The target is a PIN domain-containing protein from Geminicoccus, and the sequence used here may be just one domain of it. The site is a mostly helical surface, formed by a stretch near the N-terminus together with the C-terminal end of the chain.

Target sequence: MIGVDTNILVYAARRADDPRHFRAAAIIEILLTEQRLFLPLQTLAELHHVLRRKAGMAPQELAGRIGTYLELATVEPYRPDDLARAMEAVARHRLSLWDALIWAVCDRMGVPVLLSEDLQDGRTLGRVMFVDPFGDRMVRFLTI

The binder is a 112-residue nanobody (VHH), starting from: EVQLVESGGGLVQAGGSLRLSCVASGITLEENLIAWYRQPPGNERDWVATIIGERTTYADSVKGRFTVSRDNAKNTLYLQMNSLEPEDTATYYCWDFNDDIWGQGTLVTVSS

A model of the two together, with the target as the first chain:
Amino acid sequence: MIGVDTNILVYAARRADDPRHFRAAAIIEILLTEQRLFLPLQTLAELHHVLRRKAGMAPQELAGRIGTYLELATVEPYRPDDLARAMEAVARHRLSLWDALIWAVCDRMGVPVLLSEDLQDGRTLGRVMFVDPFGDRMVRFLTI
Amino acid sequence: EVQLVESGGGLVQAGGSLRLSCVASGITLEENLIAWYRQPPGNERDWVATIIGERTTYADSVKGRFTVSRDNAKNTLYLQMNSLEPEDTATYYCWDFNDDIWGQGTLVTVSS
Repeated sequence: MIGVDTNILVYAARRADDPRHFRAAAIIEILLTEQRLFLPLQTLAELHHVLRRKAGMAPQELAGRIGTYLELATVEPYRPDDLARAMEAVARHRLSLWDALIWAVCDRMGVPVLLSEDLQDGRTLGRVMFVDPFGDRMVRFLTI
Repeated sequence: EVQLVESGGGLVQAGGSLRLSCVASGITLEENLIAWYRQPPGNERDWVATIIGERTTYADSVKGRFTVSRDNAKNTLYLQMNSLEPEDTATYYCWDFNDDIWGQGTLVTVSS
């Protein structure tokens, strides 16, 4: 199982606008096809907000994209204990609360890798390694 | 300098077969994630297939009809396309995920 943050999902949905689109889309397609994609439910709500408000995507198209993830990925909501652990992580590690929540859900669920452009590539927090999807080490995790 | 060169495109009748090649230089194909994409006329590029190491994955629209293989000695990737349909008409590209490099494309036209 490999977790992804919201930005990876945004890049995959935004064709032609962003040079990172094809790489993000390829990663997501591989993980979905192999049933290895893990999503904290928060990332799907954030995806809806970003694509609706900032990209102007039509509600029906958004519902289709989100529905595909709900059907094919492993999706987990955060719990009160995840929020508590996230706030503690914010105090110790210079994480945004939202990144810390995503991390906390991954850590509780035993997800060993979280893809994020904004977190330190190769760093481990708890049992979760952060990996830059646009960095050199990403390919190694697609072969596992 | 990394280069990918596709070849083998052409005109084929529906139900026919065609084999595309992607010859690489500047990289070792075996070490990289390489994908086939296609761009139908007037449309955006769509994913077709991916190979990394010994593992291959396919889009649902081509699964069972298309096969990716690699000849490591020739540093060449192949796309074997069987049971071709008019909807398979497109320019076919290979793409190196690691270096974000595209080939020039090779045109496949499937006639009714």

Numbering runs sequentially along each chain, with no antibody scheme applied. The structures are all models, so read every effect on binding as a prediction rather than a measurement. Each variant is built on and compared with the best design so far, the parent sequence. Edited positions always belong to the nanobody.

The first variant is W95I, in CDR3, where the tryptophan lies against target F22, R23 and A26. It scores far below the parent sequence. The model cannot place this nanobody with confidence, so there are no new contacts to inspect. A plausible reading is that isoleucine, although hydrophobic, is too small to replace the broad indole face on this helix.

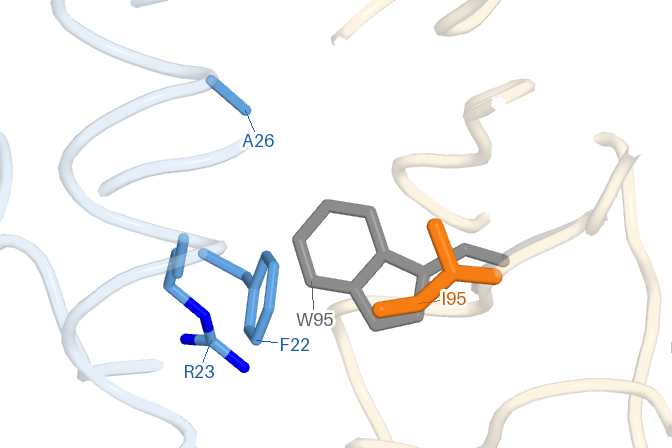
W95I beside target F22, R23 and A26, with the old side chain in gray, the new one in orange and target residues in blue. Only one of the repeated predictions is pictured each time, with dashes for its possible hydrogen bonds; the discussion ignores those that don't recur across predictions.

T50Y changes a CDR2 threonine that only grazes target I30. Predicted binding is much stronger, and T50Y enters the parent sequence. The tyrosine rests against A26, E29 and I30, neighbors on one face of the helix. Its extra reach probably fills space that the short threonine leaves open.

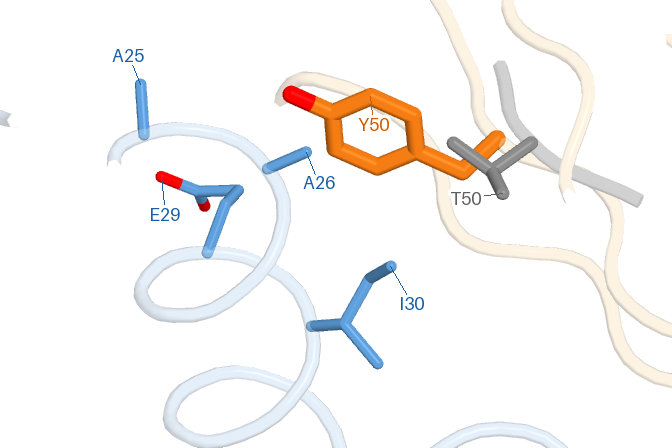
T50Y with target A25, A26, E29 and I30.

Next is L33W/R55N. L33, in CDR1, touches target I30. R55, in CDR2, contacts E34, T143 and I144, forming a salt bridge with E34 and a hydrogen bond to the L142 backbone, though it also sits near the like-charged R36. The pair is predicted to weaken binding greatly, and no reliable binding mode emerges. Tryptophan may crowd the interface, and asparagine lacks arginine's charge and length, but the two effects cannot be separated.

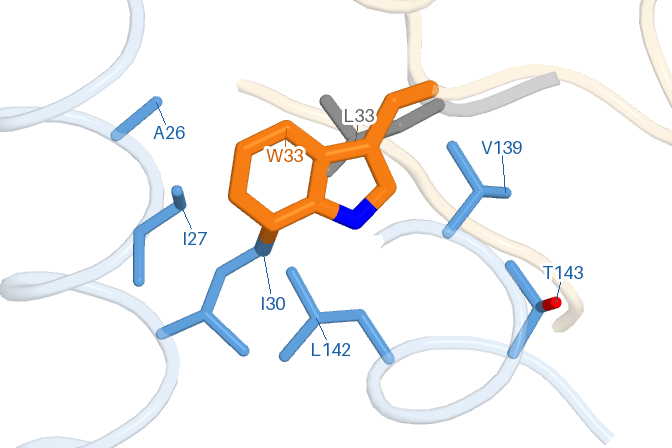
L33W among target A26, I27, I30, V139, L142 and T143.

F97N replaces a CDR3 ring that nestles among target R23, A26, I27, M138, V139 and L142. This variant is a far poorer predicted binder. The asparagine makes only a backbone hydrogen bond to R23, and binder N98 loses V139, while I52 and R55 gain contacts near the target's C-terminus. A small amide likely leaves this largely hydrophobic pocket unfilled.

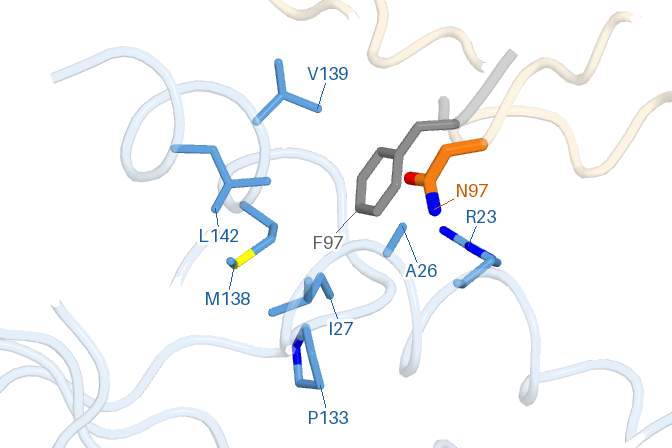
F97N with target R23, A26, I27, M138, V139 and L142.

L33F/W95L alters both the leucine next to target I30 and the tryptophan covering F22, R23 and A26. It scores below the parent sequence. F33 reaches A26, I30 and L142, but L95 just brushes F22, and binder F97 trades I27, M138 and L142 for F22. Gains at I52 and R55 come with it. The larger residue at 33 apparently cannot make up for the disturbance in CDR3.

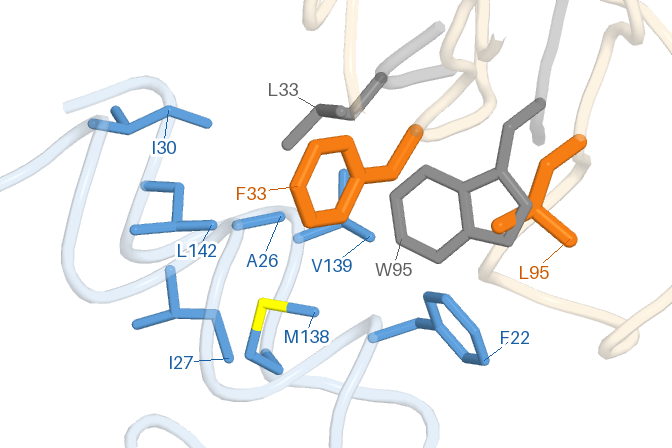
L33F/W95L near target F22, A26, I27, I30 and L142.

Y50M swaps out the tyrosine lying on target A26, E29 and I30. Predicted binding is essentially unchanged, so the parent sequence keeps Y50. Methionine reaches the same residues, and binder R55 adds a hydrogen bond to the I144 backbone. This suggests that position 50 does not require an aromatic ring.

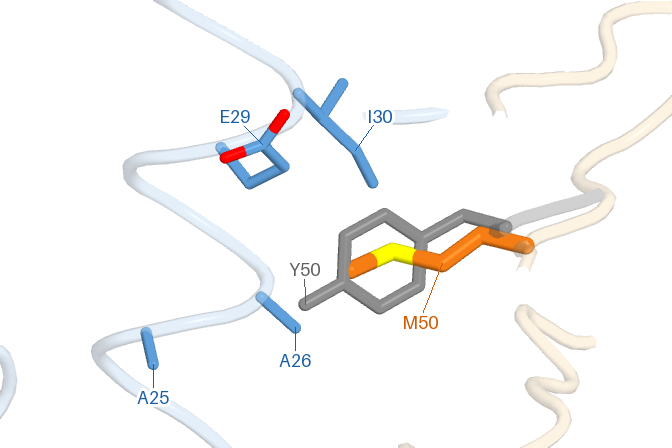
Y50M with target A25, A26, E29 and I30.

F97Q returns to the phenylalanine lodged between target R23, A26 and I27 on one side and M138, V139 and L142 on the other. The variant scores far below the parent sequence, and its placement on the target is uncertain. Glutamine is longer than asparagine, but it presumably has the same trouble: a flexible amide is a poor substitute for a flat, nonpolar ring.

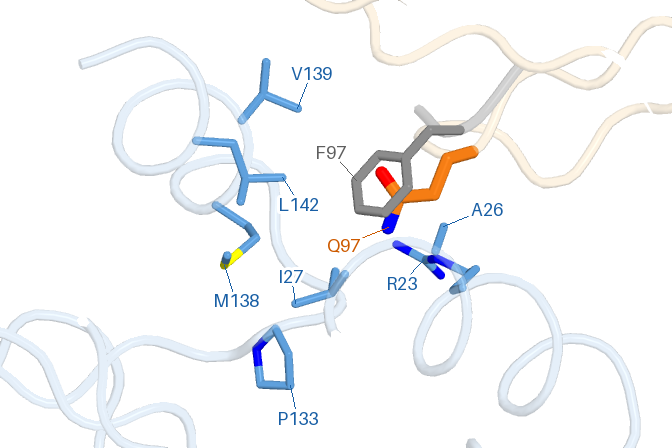
F97Q with target R23, A26, I27, M138, V139 and L142.

W95L now appears alone, again removing the indole from target F22, R23 and A26. It is predicted to weaken binding sharply. Leucine keeps only a glancing contact with F22, and F97 again picks up F22 while losing I27, M138 and L142. W95 therefore seems both to cover the helix and to hold its neighbor in the pocket. The drop is larger than with L33F/W95L, which hints that F33 partly compensates there.

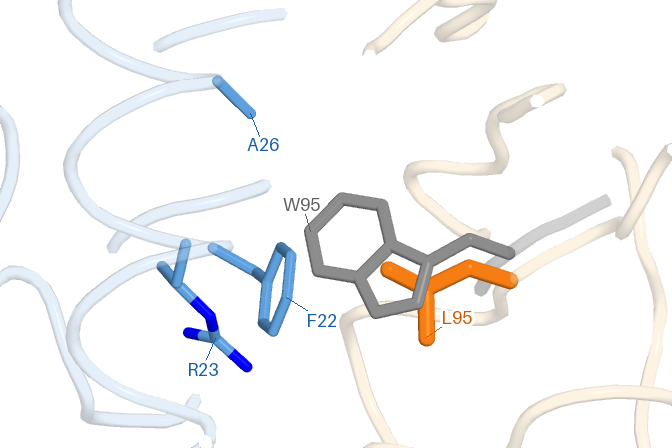
W95L beside target F22, R23 and A26.

F97L/N98Y edits adjacent CDR3 residues: the phenylalanine in the pocket around target I27 and L142, and an asparagine touching V139. Predicted binding is far weaker, and the model finds no dependable arrangement for the complex. Losing the ring at 97 would fit the earlier results, but the bulky tyrosine at 98 could also be responsible.

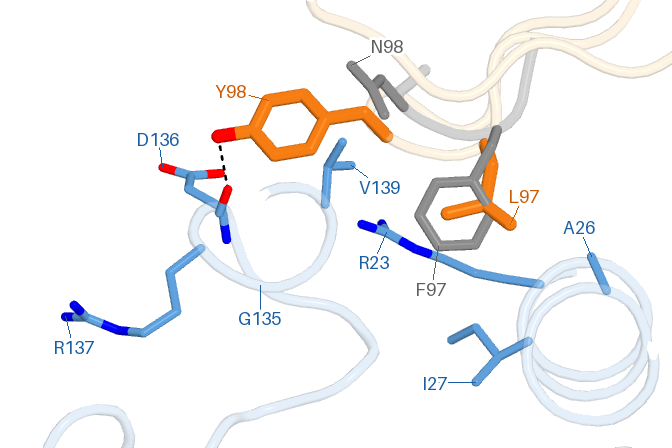
F97L/N98Y with target R23, A26, I27, R137 and V139.

I52L is a conservative CDR2 edit at a residue contacting target I30, L142 and T143. It scores about level with the parent sequence and is not retained. Leucine keeps L142 and T143 but lets go of I30. In the binder's framework, R45 gains F22 and E44 loses its salt bridge to R15. The exact branching at 52 seems to matter little.

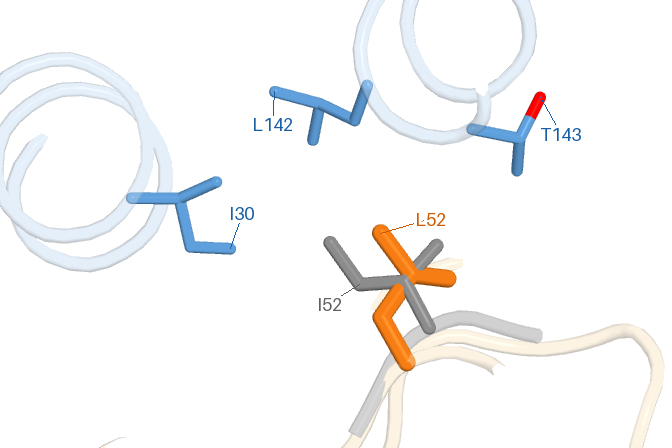
I52L with target I30, L142 and T143.

Y50H puts a smaller, more polar ring in place of the tyrosine that spans target A26, E29 and I30. It is neither a better nor a poorer predicted binder, and tyrosine stays. Histidine touches only I30. Firm contact with I30 may thus be the main benefit over the original threonine, with A26 and E29 being more dispensable.

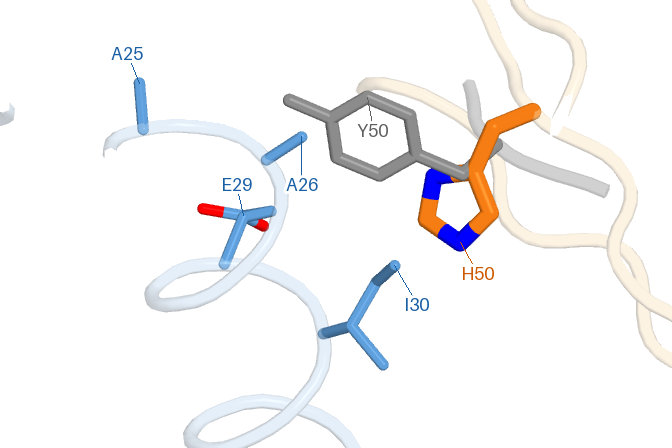
Y50H with target A25, A26, E29 and I30.

Y50F removes just the hydroxyl from that same tyrosine on target A26, E29 and I30. Predicted binding hardly moves, leaving the parent sequence as it is. Phenylalanine preserves these contacts, and binder R55 gains the hydrogen bond to the I144 backbone. The hydroxyl appears to contribute little.

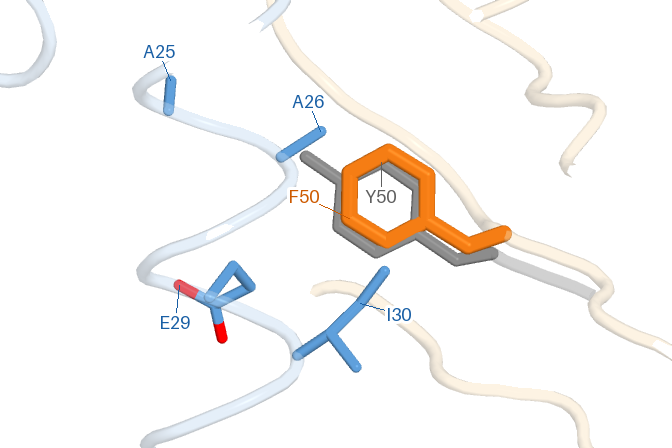
Y50F with target A25, A26, E29 and I30.

F97Y adds a hydroxyl to the ring surrounded by target R23, A26, I27, M138, V139 and L142. This variant scores about the same as the parent sequence, which keeps F97. Tyrosine holds on to R23, A26, I27 and V139, gives up M138 and L142, and hydrogen bonds to the P133 backbone. The pocket seems to accept a polar tip as long as the ring remains, with the new bond perhaps offsetting the lost packing.

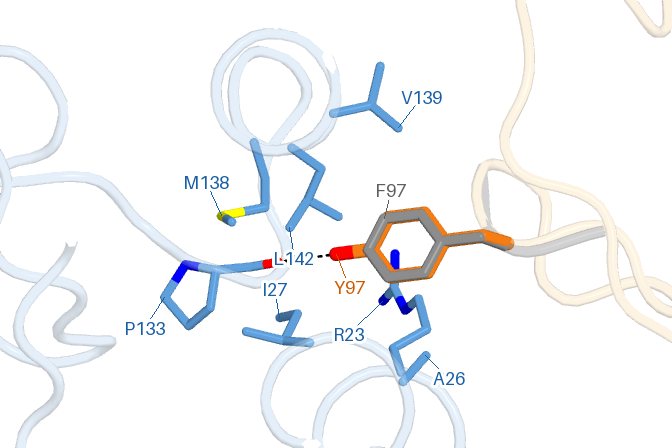
F97Y with target R23, I27, P133, M138, V139 and L142.

T57L changes a CDR2 threonine whose only partner is target T33. The result is a much better predicted binder, and it becomes the parent sequence. Leucine keeps T33 and extends to I30, although binder R55 loses its packing against E34. The likely gain is further burial of the hydrophobic I30, next to the surface that Y50 already covers.

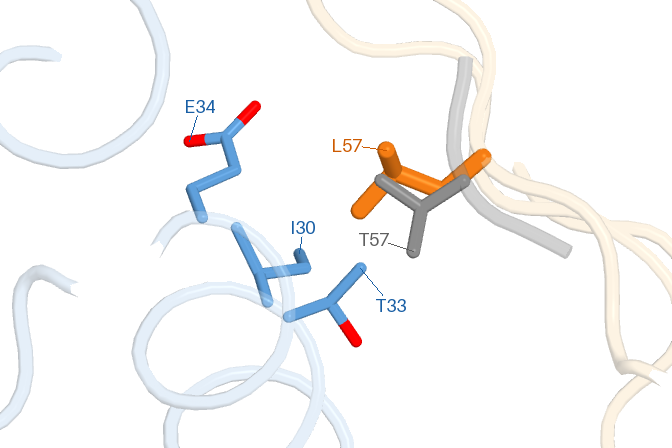
T57L with target I30, T33 and E34.

N32H/N98Q combines a CDR1 position that has no consistent target contact with the CDR3 asparagine beside target V139. Together they are predicted to strengthen binding, and both are carried forward. H32 still makes no lasting contact, Q98 still touches V139, and binder L33 now reaches V139 too. A small shift in the loops is possible, but the contacts explain little and neither edit can be credited alone.

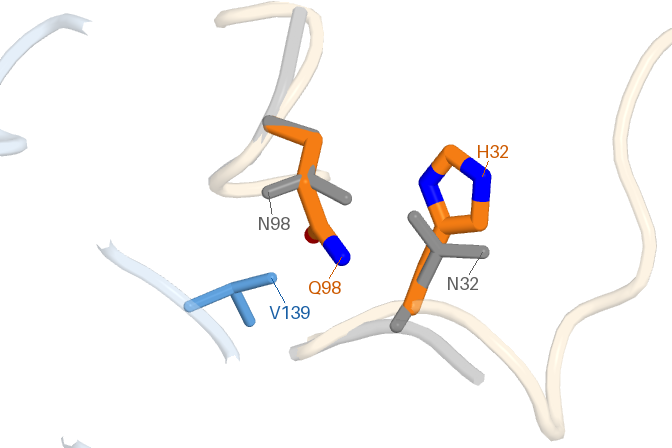
N32H/N98Q with target V139.

L33M/Q98I replaces the leucine now against target V139 and L142, along with the glutamine against V139. Predicted binding is weaker than for the parent sequence. M33 touches I30 instead of its former partners, I98 stays on V139, and binder F97 loses A26. Reduced coverage of the C-terminal helix may be the cost, though either edit could cause it.

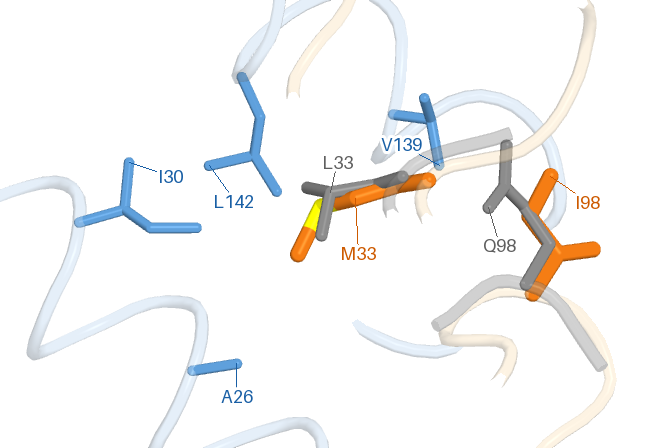
L33M/Q98I with target A26, I30, V139 and L142.

Y50F/W95I changes the tyrosine on target A26, E29 and I30 and the tryptophan on F22, R23 and A26. It scores far below the parent sequence. F50 keeps the tyrosine's contacts, whereas I95 has no stable contact at all. Among the surrounding shifts, binder F97 moves from I27 to F22, Y37 loses F22, and L33 exchanges L142 for I30. Since Y50F alone is neutral and W95I alone is very damaging in earlier backgrounds, W95I is the probable cause.

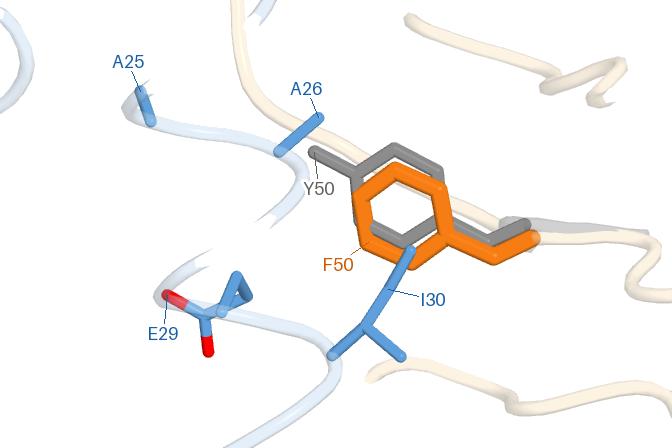
Y50F with target A25, A26, E29 and I30.

The best design overall is therefore N32H/T50Y/T57L/N98Q, a far better predicted binder than the starting nanobody, with a confidently modeled interface.

Final sequence: EVQLVESGGGLVQAGGSLRLSCVASGITLEEHLIAWYRQPPGNERDWVAYIIGERTLYADSVKGRFTVSRDNAKNTLYLQMNSLEPEDTATYYCWDFQDDIWGQGTLVTVSS

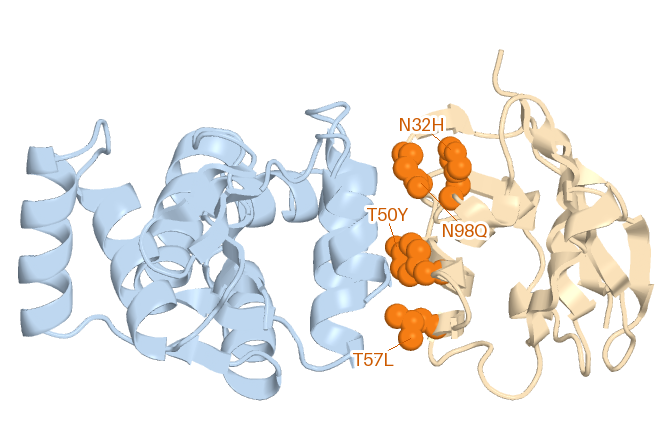
The whole final complex, with the target in pale blue, the binder in pale orange and the side chains that differ from the start as orange spheres.

For this target, the predictions favor a pair of aromatic anchors in CDR3. Keep tryptophan at binder position 95, over target F22, R23 and A26, and phenylalanine or tyrosine at 97, in the pocket between I27 and the C-terminal helix. In CDR2 they favor good coverage of target I30: leucine at 57, and something larger than threonine at 50, where tyrosine, phenylalanine, methionine and histidine perform alike. Position 52 takes isoleucine or leucine.

The best model also has binder L33 and Q98 against target V139, H32 without a steady contact, and R55 pairing with E34 and hydrogen bonding to the C-terminal backbone, though these positions are edited only in combinations. Framework Y37, R45 and W102 gather around target F22, W47 meets E29, and E44 forms a salt bridge with R15, none of them tested by an edit.

Above all, the predictions argue against isoleucine or leucine at 95 and amide side chains at 97. They also disfavor L33W/R55N, F97L/N98Y and L33M/Q98I as pairs.